# Fitting a nanobody to a helical site on a DUF2383 protein

A lone tyrosine is the only aromatic residue at this site on a DUF2383 domain-containing protein from Latilactobacillus sakei. It shares a mostly helical surface with isoleucines, lysines and several acidic side chains.

Target sequence: MLSQTETLSSVTYIMRCNQVIEKLLVFDTVFNEYTQTCRNIVLGRCLVNENLHSLKKYFQKNLVNLRHFVELIESINPPSYFTETNQRLKEAFRGYAESVEKMLSIIETENDSLILEKLQEIRQIQKDYCHQINEALADVVKLG

Starting nanobody: EVQLVESGGGLVQAGGSLRLSCVASGITISSHFLAWYRQPPGNERDWVATIWRSSAIYADSVKGRFTVSRDNAKNTLYLQMNSLEPEDTATYYCWDTDNDIWGQGTLVTVSS

Predicted starting complex, target first:
Amino acid sequence: MLSQTETLSSVTYIMRCNQVIEKLLVFDTVFNEYTQTCRNIVLGRCLVNENLHSLKKYFQKNLVNLRHFVELIESINPPSYFTETNQRLKEAFRGYAESVEKMLSIIETENDSLILEKLQEIRQIQKDYCHQINEALADVVKLG
Amino acid sequence: EVQLVESGGGLVQAGGSLRLSCVASGITISSHFLAWYRQPPGNERDWVATIWRSSAIYADSVKGRFTVSRDNAKNTLYLQMNSLEPEDTATYYCWDTDNDIWGQGTLVTVSS
Repeated sequence: MLSQTETLSSVTYIMRCNQVIEKLLVFDTVFNEYTQTCRNIVLGRCLVNENLHSLKKYFQKNLVNLRHFVELIESINPPSYFTETNQRLKEAFRGYAESVEKMLSIIETENDSLILEKLQEIRQIQKDYCHQINEALADVVKLG
Repeated sequence: EVQLVESGGGLVQAGGSLRLSCVASGITISSHFLAWYRQPPGNERDWVATIWRSSAIYADSVKGRFTVSRDNAKNTLYLQMNSLEPEDTATYYCWDTDNDIWGQGTLVTVSS
């Protein structure tokens, strides 16, 4: 039998949600910085050693960490009172992680290139998922 | 053959509404990164809206007036345009960024 997370008390669940938002801010800061560096490379405003190929490798490392974090979030067993809100939270985090995967996919390593319009749109999609996460967490506090 | 076909454009008075459609054939667009762009007469294409999964984003100039949506069963992307203004006059294009495929466009003319 797999060891499953026990159902959390409301207080513990709210505490875990606060930890979740703190970690999201760290990830989002990292990906915001990577997005700006991508933009600078495409515009020729970068250091001699900076290129999209190397940056993609750093993105991949952070994506692995993000995926582990999403797995942890998906393993949370909320009080039944929060089931619907928790589902929204999990879906929004998965969407955020998948949008980071999408961001990596637009970097053309053969040509060391990317389309800035795609990058800009994907970053705004990431910000929209952050908004969805914040809305779900606000509803947790409201219900609690 | 992979195609995107826009429709629903036309002449409308300022303050009016239109709903544009973009029907995909030869591909399934349900998980694709889909966008609407528009090209005003004599100008370059401007971004309007993008939808991906459960996320939709809009240019500032259309936020609150336009809504992008998708019907996966009909393999169709929509753009609901409300409170239209003369500056919304343009040829509207849908773009499947995953396949880098554009439709041929549908003309929207907003008269004052």

Numbering runs sequentially along each chain, with no antibody scheme. All structures and binding changes here are computed, and none is measured in the lab. Each variant is built on, and compared with, the running best.

## 1. D100S

The binder's D100, in CDR3, has no consistent contact with the target. What happens when it becomes serine?

The replacement is predicted to be strongly deleterious, and the starting design stays. The variant has no reliable pose, a result the contacts do not explain.

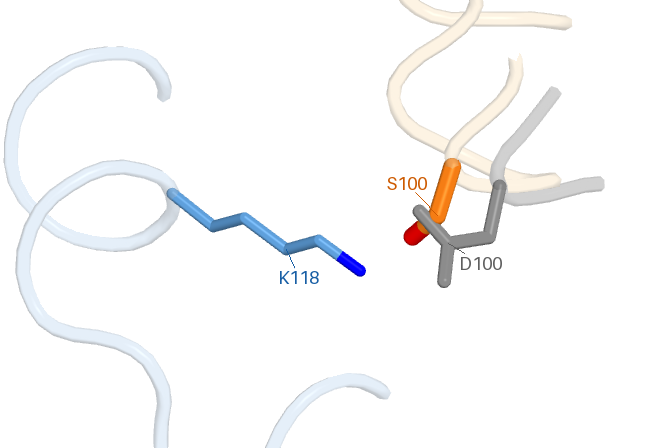
D100S near target K118, with the old side chain gray, the new one orange and target residues blue. In every panel, a dashed line is a polar contact in that particular model; the description keeps to bonds found in a majority of the models.

## 2. R53K and D98W

The binder's R53 (CDR2) forms a salt bridge with target E98, and its D98 (CDR3) forms another with target K102. How do lysine and tryptophan fare in their places?

The pair is predicted to be strongly deleterious and is dropped. No dependable pose emerges. Tryptophan cannot make a salt bridge, and lysine has less reach than arginine, so either could be responsible.

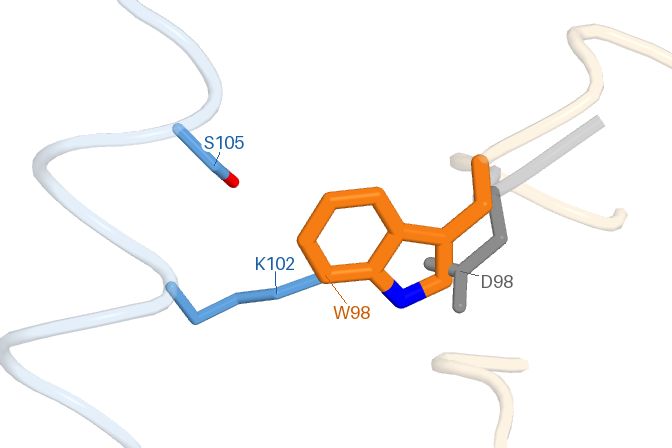
D98W overlaid on the earlier pose, with target K102 and S105.

## 3. F33I

In CDR1, F33 rests against target K102, E121, I122 and I125. What does isoleucine do here?

F33I is predicted to be beneficial and becomes the running best. I33 keeps those contacts except the one with E121, whose hydrogen bond from binder T50 gives way to one from binder T97. A smaller hydrophobic side chain may suit the target's isoleucines while leaving its glutamate more room for polar partners.

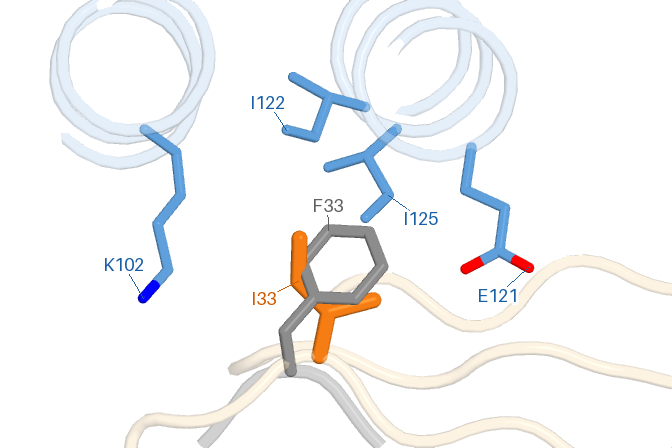
F33I among target K102, E121, I122 and I125.

## 4. I57N and D100L

The binder's I57 (CDR2) now lies against target Q124 and D128, while its D100 grazes target I115 and K118. What follows from asparagine at 57 and leucine at 100?

The prediction is deleterious, so neither is kept. The nanobody sits differently, with N57 against target V11 and L100 against target L72 and S75. An exposed leucine might favor another hydrophobic patch, but the two effects cannot be separated.

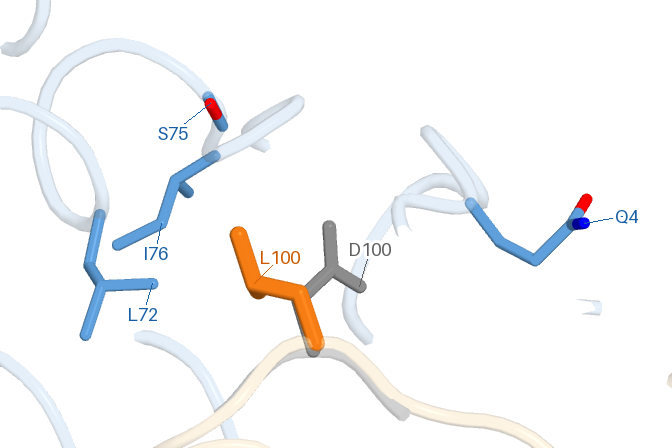
D100L with target Q4, L72, S75 and I76, the old binder overlaid on the variant's pose.

## 5. S54T and A56T

In CDR2, S54 hydrogen-bonds to target Y129 and makes backbone hydrogen bonds with Y129 and Q132, while A56 only brushes target D128. How does the loop respond to two threonines?

Together they are predicted to be beneficial, and both are carried forward. Their own contacts are unchanged, though binder T50 regains its bond to target E121 and binder S55 loses its packing against target D128. Branched side chains might steady the loop, but the contacts offer no clear explanation.

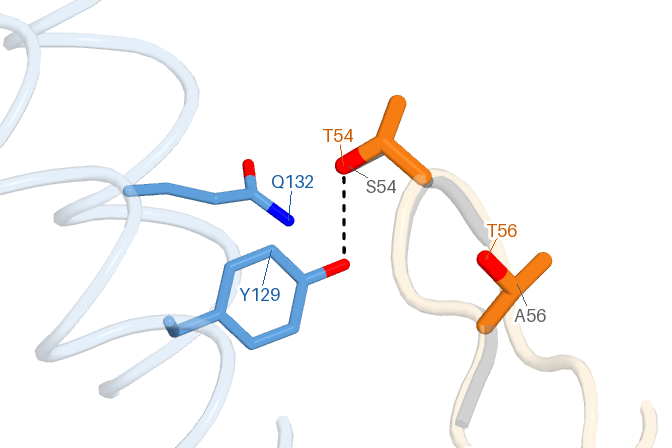
S54T and A56T with target Y129 and Q132.

## 6. I57T

The binder's I57 lies against target Q124 and D128. What is the effect of threonine?

This replacement is predicted to be beneficial and joins the running best. T57 keeps both contacts. Binder Y37, T50 and S55 gain packing against target E121, I125 and D128 respectively, although T50 loses its hydrogen bond. Threonine retains the branched shape and adds a hydroxyl, which probably suits these polar neighbors.

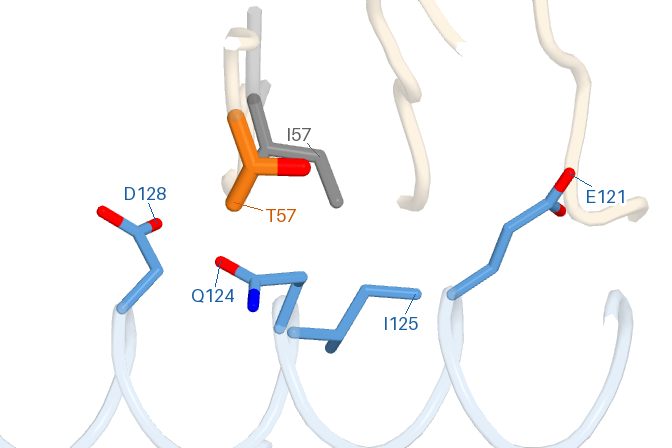
I57T with target E121, Q124, I125 and D128.

## 7. S55A

The binder's S55, in CDR2, hydrogen-bonds to target D128 and nestles against D128 and Y129. What does removing its hydroxyl do?

The change is predicted to be neutral, and serine stays. A55 touches target I125, D128 and Y129. New hydrogen bonds, a backbone one between binder T56 and target D128 and another between binder T57 and target Q124, may offset the lost one.

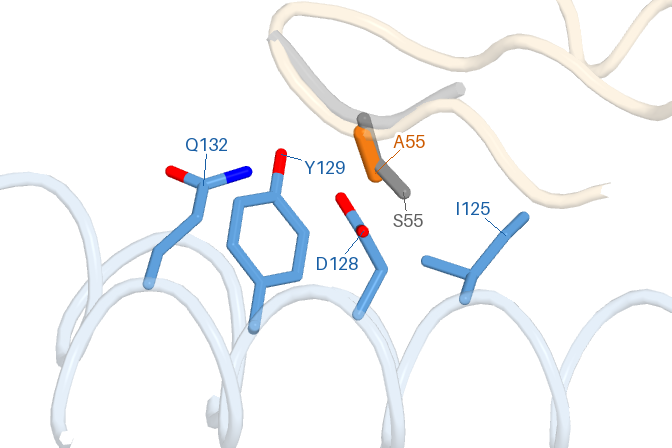
S55A with target I125, D128, Y129 and Q132.

## 8. D100S

In the running best, D100 leans on target K118. How does serine fare in this setting?

It is again predicted to be strongly deleterious and is not kept. The complex finds no trustworthy pose. Losing a negative charge beside the lysine could contribute, though the first variant fared similarly without any steady contact there.

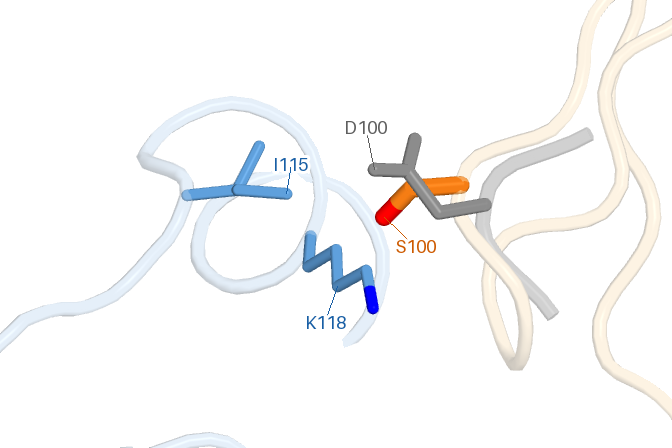
D100S overlaid on the earlier pose, with target I115 and K118.

## 9. L34M, W52H and D100S

The binder's L34 (CDR1) has no consistent target contact. Its W52 (CDR2) covers target E98, S99, K102, I125 and Y129, and its D100 leans on target K118. What happens with methionine, histidine and serine in their places?

The combination is predicted to be beneficial, and all three enter the running best. M34 still has no steady contact. H52 fits against target G95, E98, I125 and Y129, hydrogen-bonding to E98 and Y129, while S100 hydrogen-bonds to target K118. Binder S31 also gains a backbone hydrogen bond with target K102.

The small polar ring plausibly suits this partly polar spot, but no variant isolates it. Since D100S alone is strongly deleterious on the same background, its effect appears to depend on one or both companions.

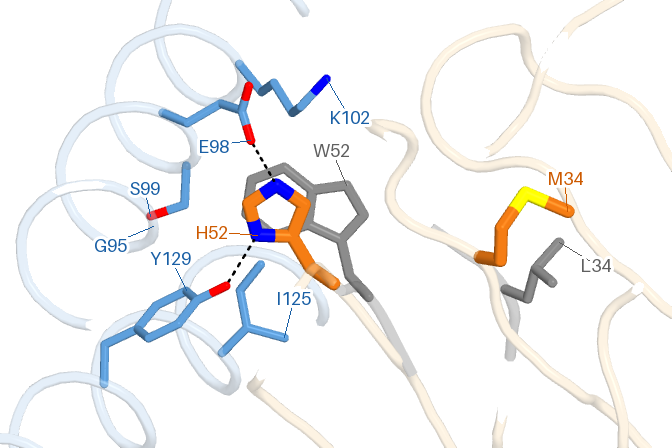
W52H and L34M with target G95, E98, S99, K102, I125 and Y129.

## 10. S55R

The binder's S55 now touches target I125, D128 and Y129 and hydrogen-bonds to D128. What does arginine do beside that aspartate?

A strongly deleterious effect is predicted, and serine remains. No reliable pose is found. Although the charges are complementary, arginine is probably too large for a position so close to the helix.

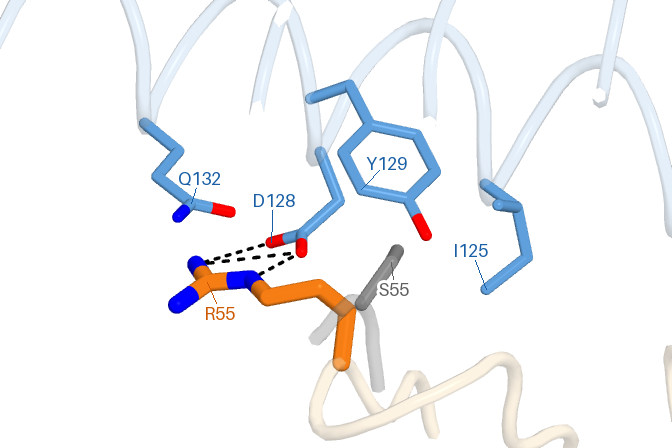
S55R with target I125, D128, Y129 and Q132.

## 11. S55T

Threonine adds one methyl group to the same serine, which sits against target I125, D128 and Y129. How does that compare?

S55T is also predicted to be strongly deleterious and is discarded. T55 keeps the serine's contacts and adds a hydrogen bond to target Q132. However, binder Y37 loses its packing and binder W95 its hydrogen bond with target E121, and binder T57 leaves target I125. With alanine tolerated and both larger residues disfavored, extra bulk here likely disturbs the wider fit.

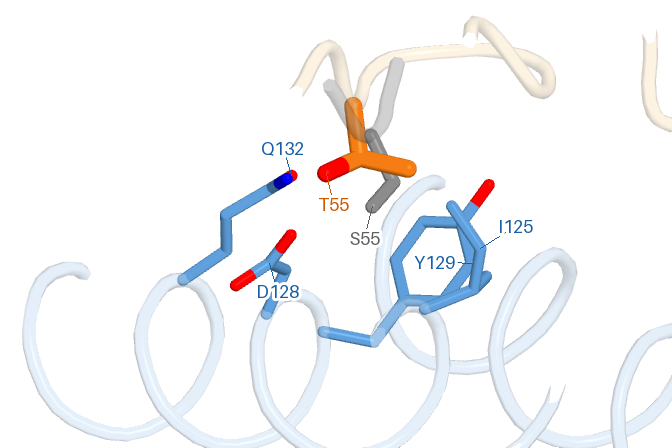
S55T with target I125, D128, Y129 and Q132.

## 12. T97K

In CDR3, T97 contacts target K118 and E121, with a backbone hydrogen bond to the former and a hydrogen bond to the latter. What happens with lysine?

Lysine is predicted to be strongly deleterious, so T97 stays. The variant lacks a dependable pose. A long, positive side chain may crowd this spot and repel K118, outweighing any attraction to E121.

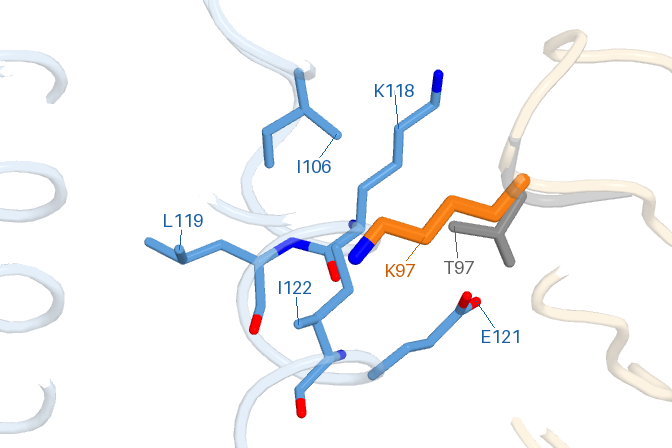
T97K overlaid on the earlier pose, with target I106, K118, L119, E121 and I122.

## 13. H52R

The binder's H52 lies against target G95, E98, I125 and Y129, hydrogen-bonding to E98 and Y129. How does arginine fare?

The prediction is strongly deleterious, and histidine is retained. No convincing pose results. Tryptophan and histidine both support a pose, which suggests that this spot prefers a ring to a long, flexible, charged chain.

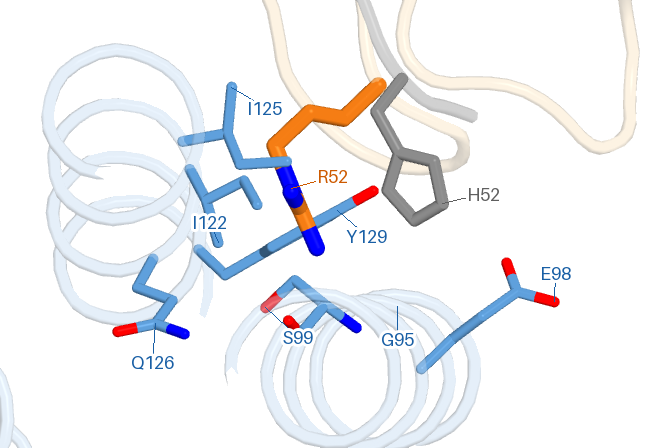
H52R overlaid on the earlier pose, with target G95, E98, S99, I122, I125, Q126 and Y129.

## 14. R53E and T56I

The binder's R53 pairs with target E98, while its T56 just grazes target D128. What follows from glutamate at 53 and isoleucine at 56?

These replacements are predicted to be deleterious and are left behind. E53 puts a negative charge near target E98, while I56 remains peripheral. Trading a salt bridge for repulsion is the likelier cause, though it is not tested alone.

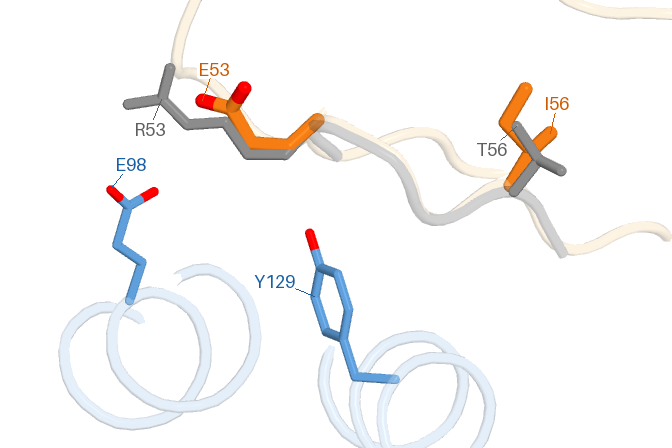
R53E and T56I with target E98 and Y129.

## 15. S100K

The binder's S100 hydrogen-bonds to target K118. What does a lysine do here?

S100K is predicted to be strongly deleterious, leaving the running best unchanged. K100 forms a salt bridge with target E108, but the bond to K118 disappears. So do binder T97's backbone bond with target K118 and binder W95's bond to target E121. The new ion pair may come at the cost of unseating CDR3.

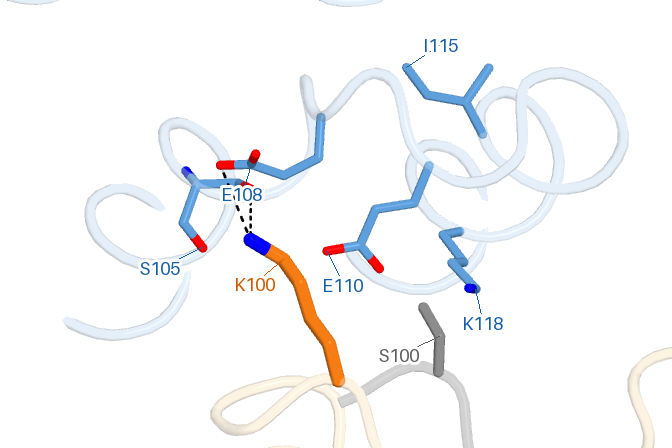
S100K with target S105, E108, E110, I115 and K118.

## 16. S31K, A35R and T50Y

In CDR1, S31 makes a backbone hydrogen bond with target K102, and A35 brushes target E121. In CDR2, T50 rests on target I125. How do lysine, arginine and tyrosine fare at these respective positions?

The trio is predicted to be strongly deleterious and is not adopted. K31 and Y50 keep the old contacts, and R35 forms a salt bridge with target E121. However, binder Y37 loses its hold on E121, and binder I33 parts from target I122. Crowding is plausible, but no single replacement can be blamed.

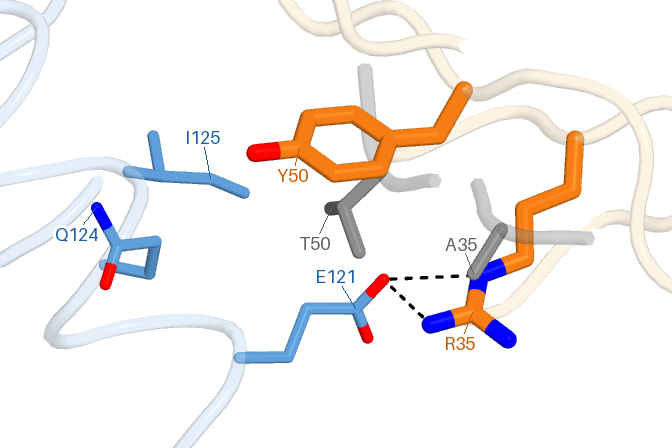
T50Y and A35R with target E121, Q124 and I125.

## What this target wants from a binder

The best design overall is variant 9, carrying F33I, L34M, W52H, S54T, A56T, I57T and D100S. Its modelled interface is confident, and it is predicted to be a large improvement on the start.

Final nanobody: EVQLVESGGGLVQAGGSLRLSCVASGITISSHIMAWYRQPPGNERDWVATIHRTSTTYADSVKGRFTVSRDNAKNTLYLQMNSLEPEDTATYYCWDTDNSIWGQGTLVTVSS

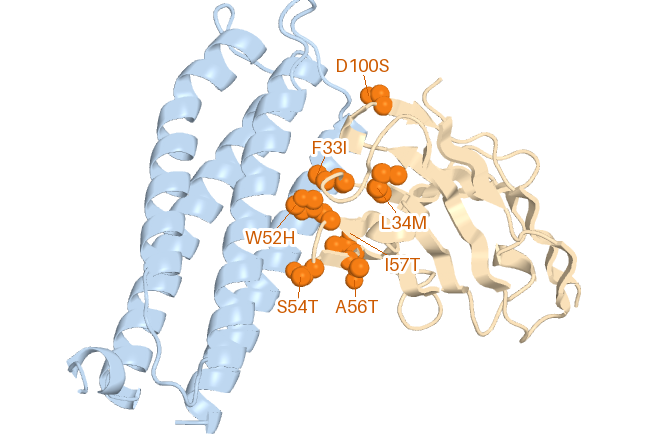
The final complex, with the target pale blue, the binder pale orange and side chains that differ from the start as orange spheres.

The predictions favor compact side chains against the target's helices. Binder position 33 suits isoleucine against target K102 and I122, and position 57 suits threonine beside target Q124, I125 and D128. Position 55 should be as small as serine or alanine. The best design also has a histidine ring at 52, bonding to target E98 and Y129, and threonine at 54, bonding to target Q132, though each arrives with other replacements.

The models also favor preserving the polar network. Binder R53 and D98 pair with target E98 and K102 respectively, while binder Y37, W95 and T97 hydrogen-bond to target E121. Binder T97 and S100 hold target K118, with serine at 100 favored only alongside M34 and H52.

They disfavor long, positive side chains at binder positions 52, 55, 97 and 100, even a little extra bulk at 55, and probably an acid at 53. A new salt bridge or hydrogen bond is not expected to help when it costs the existing contacts around target E121.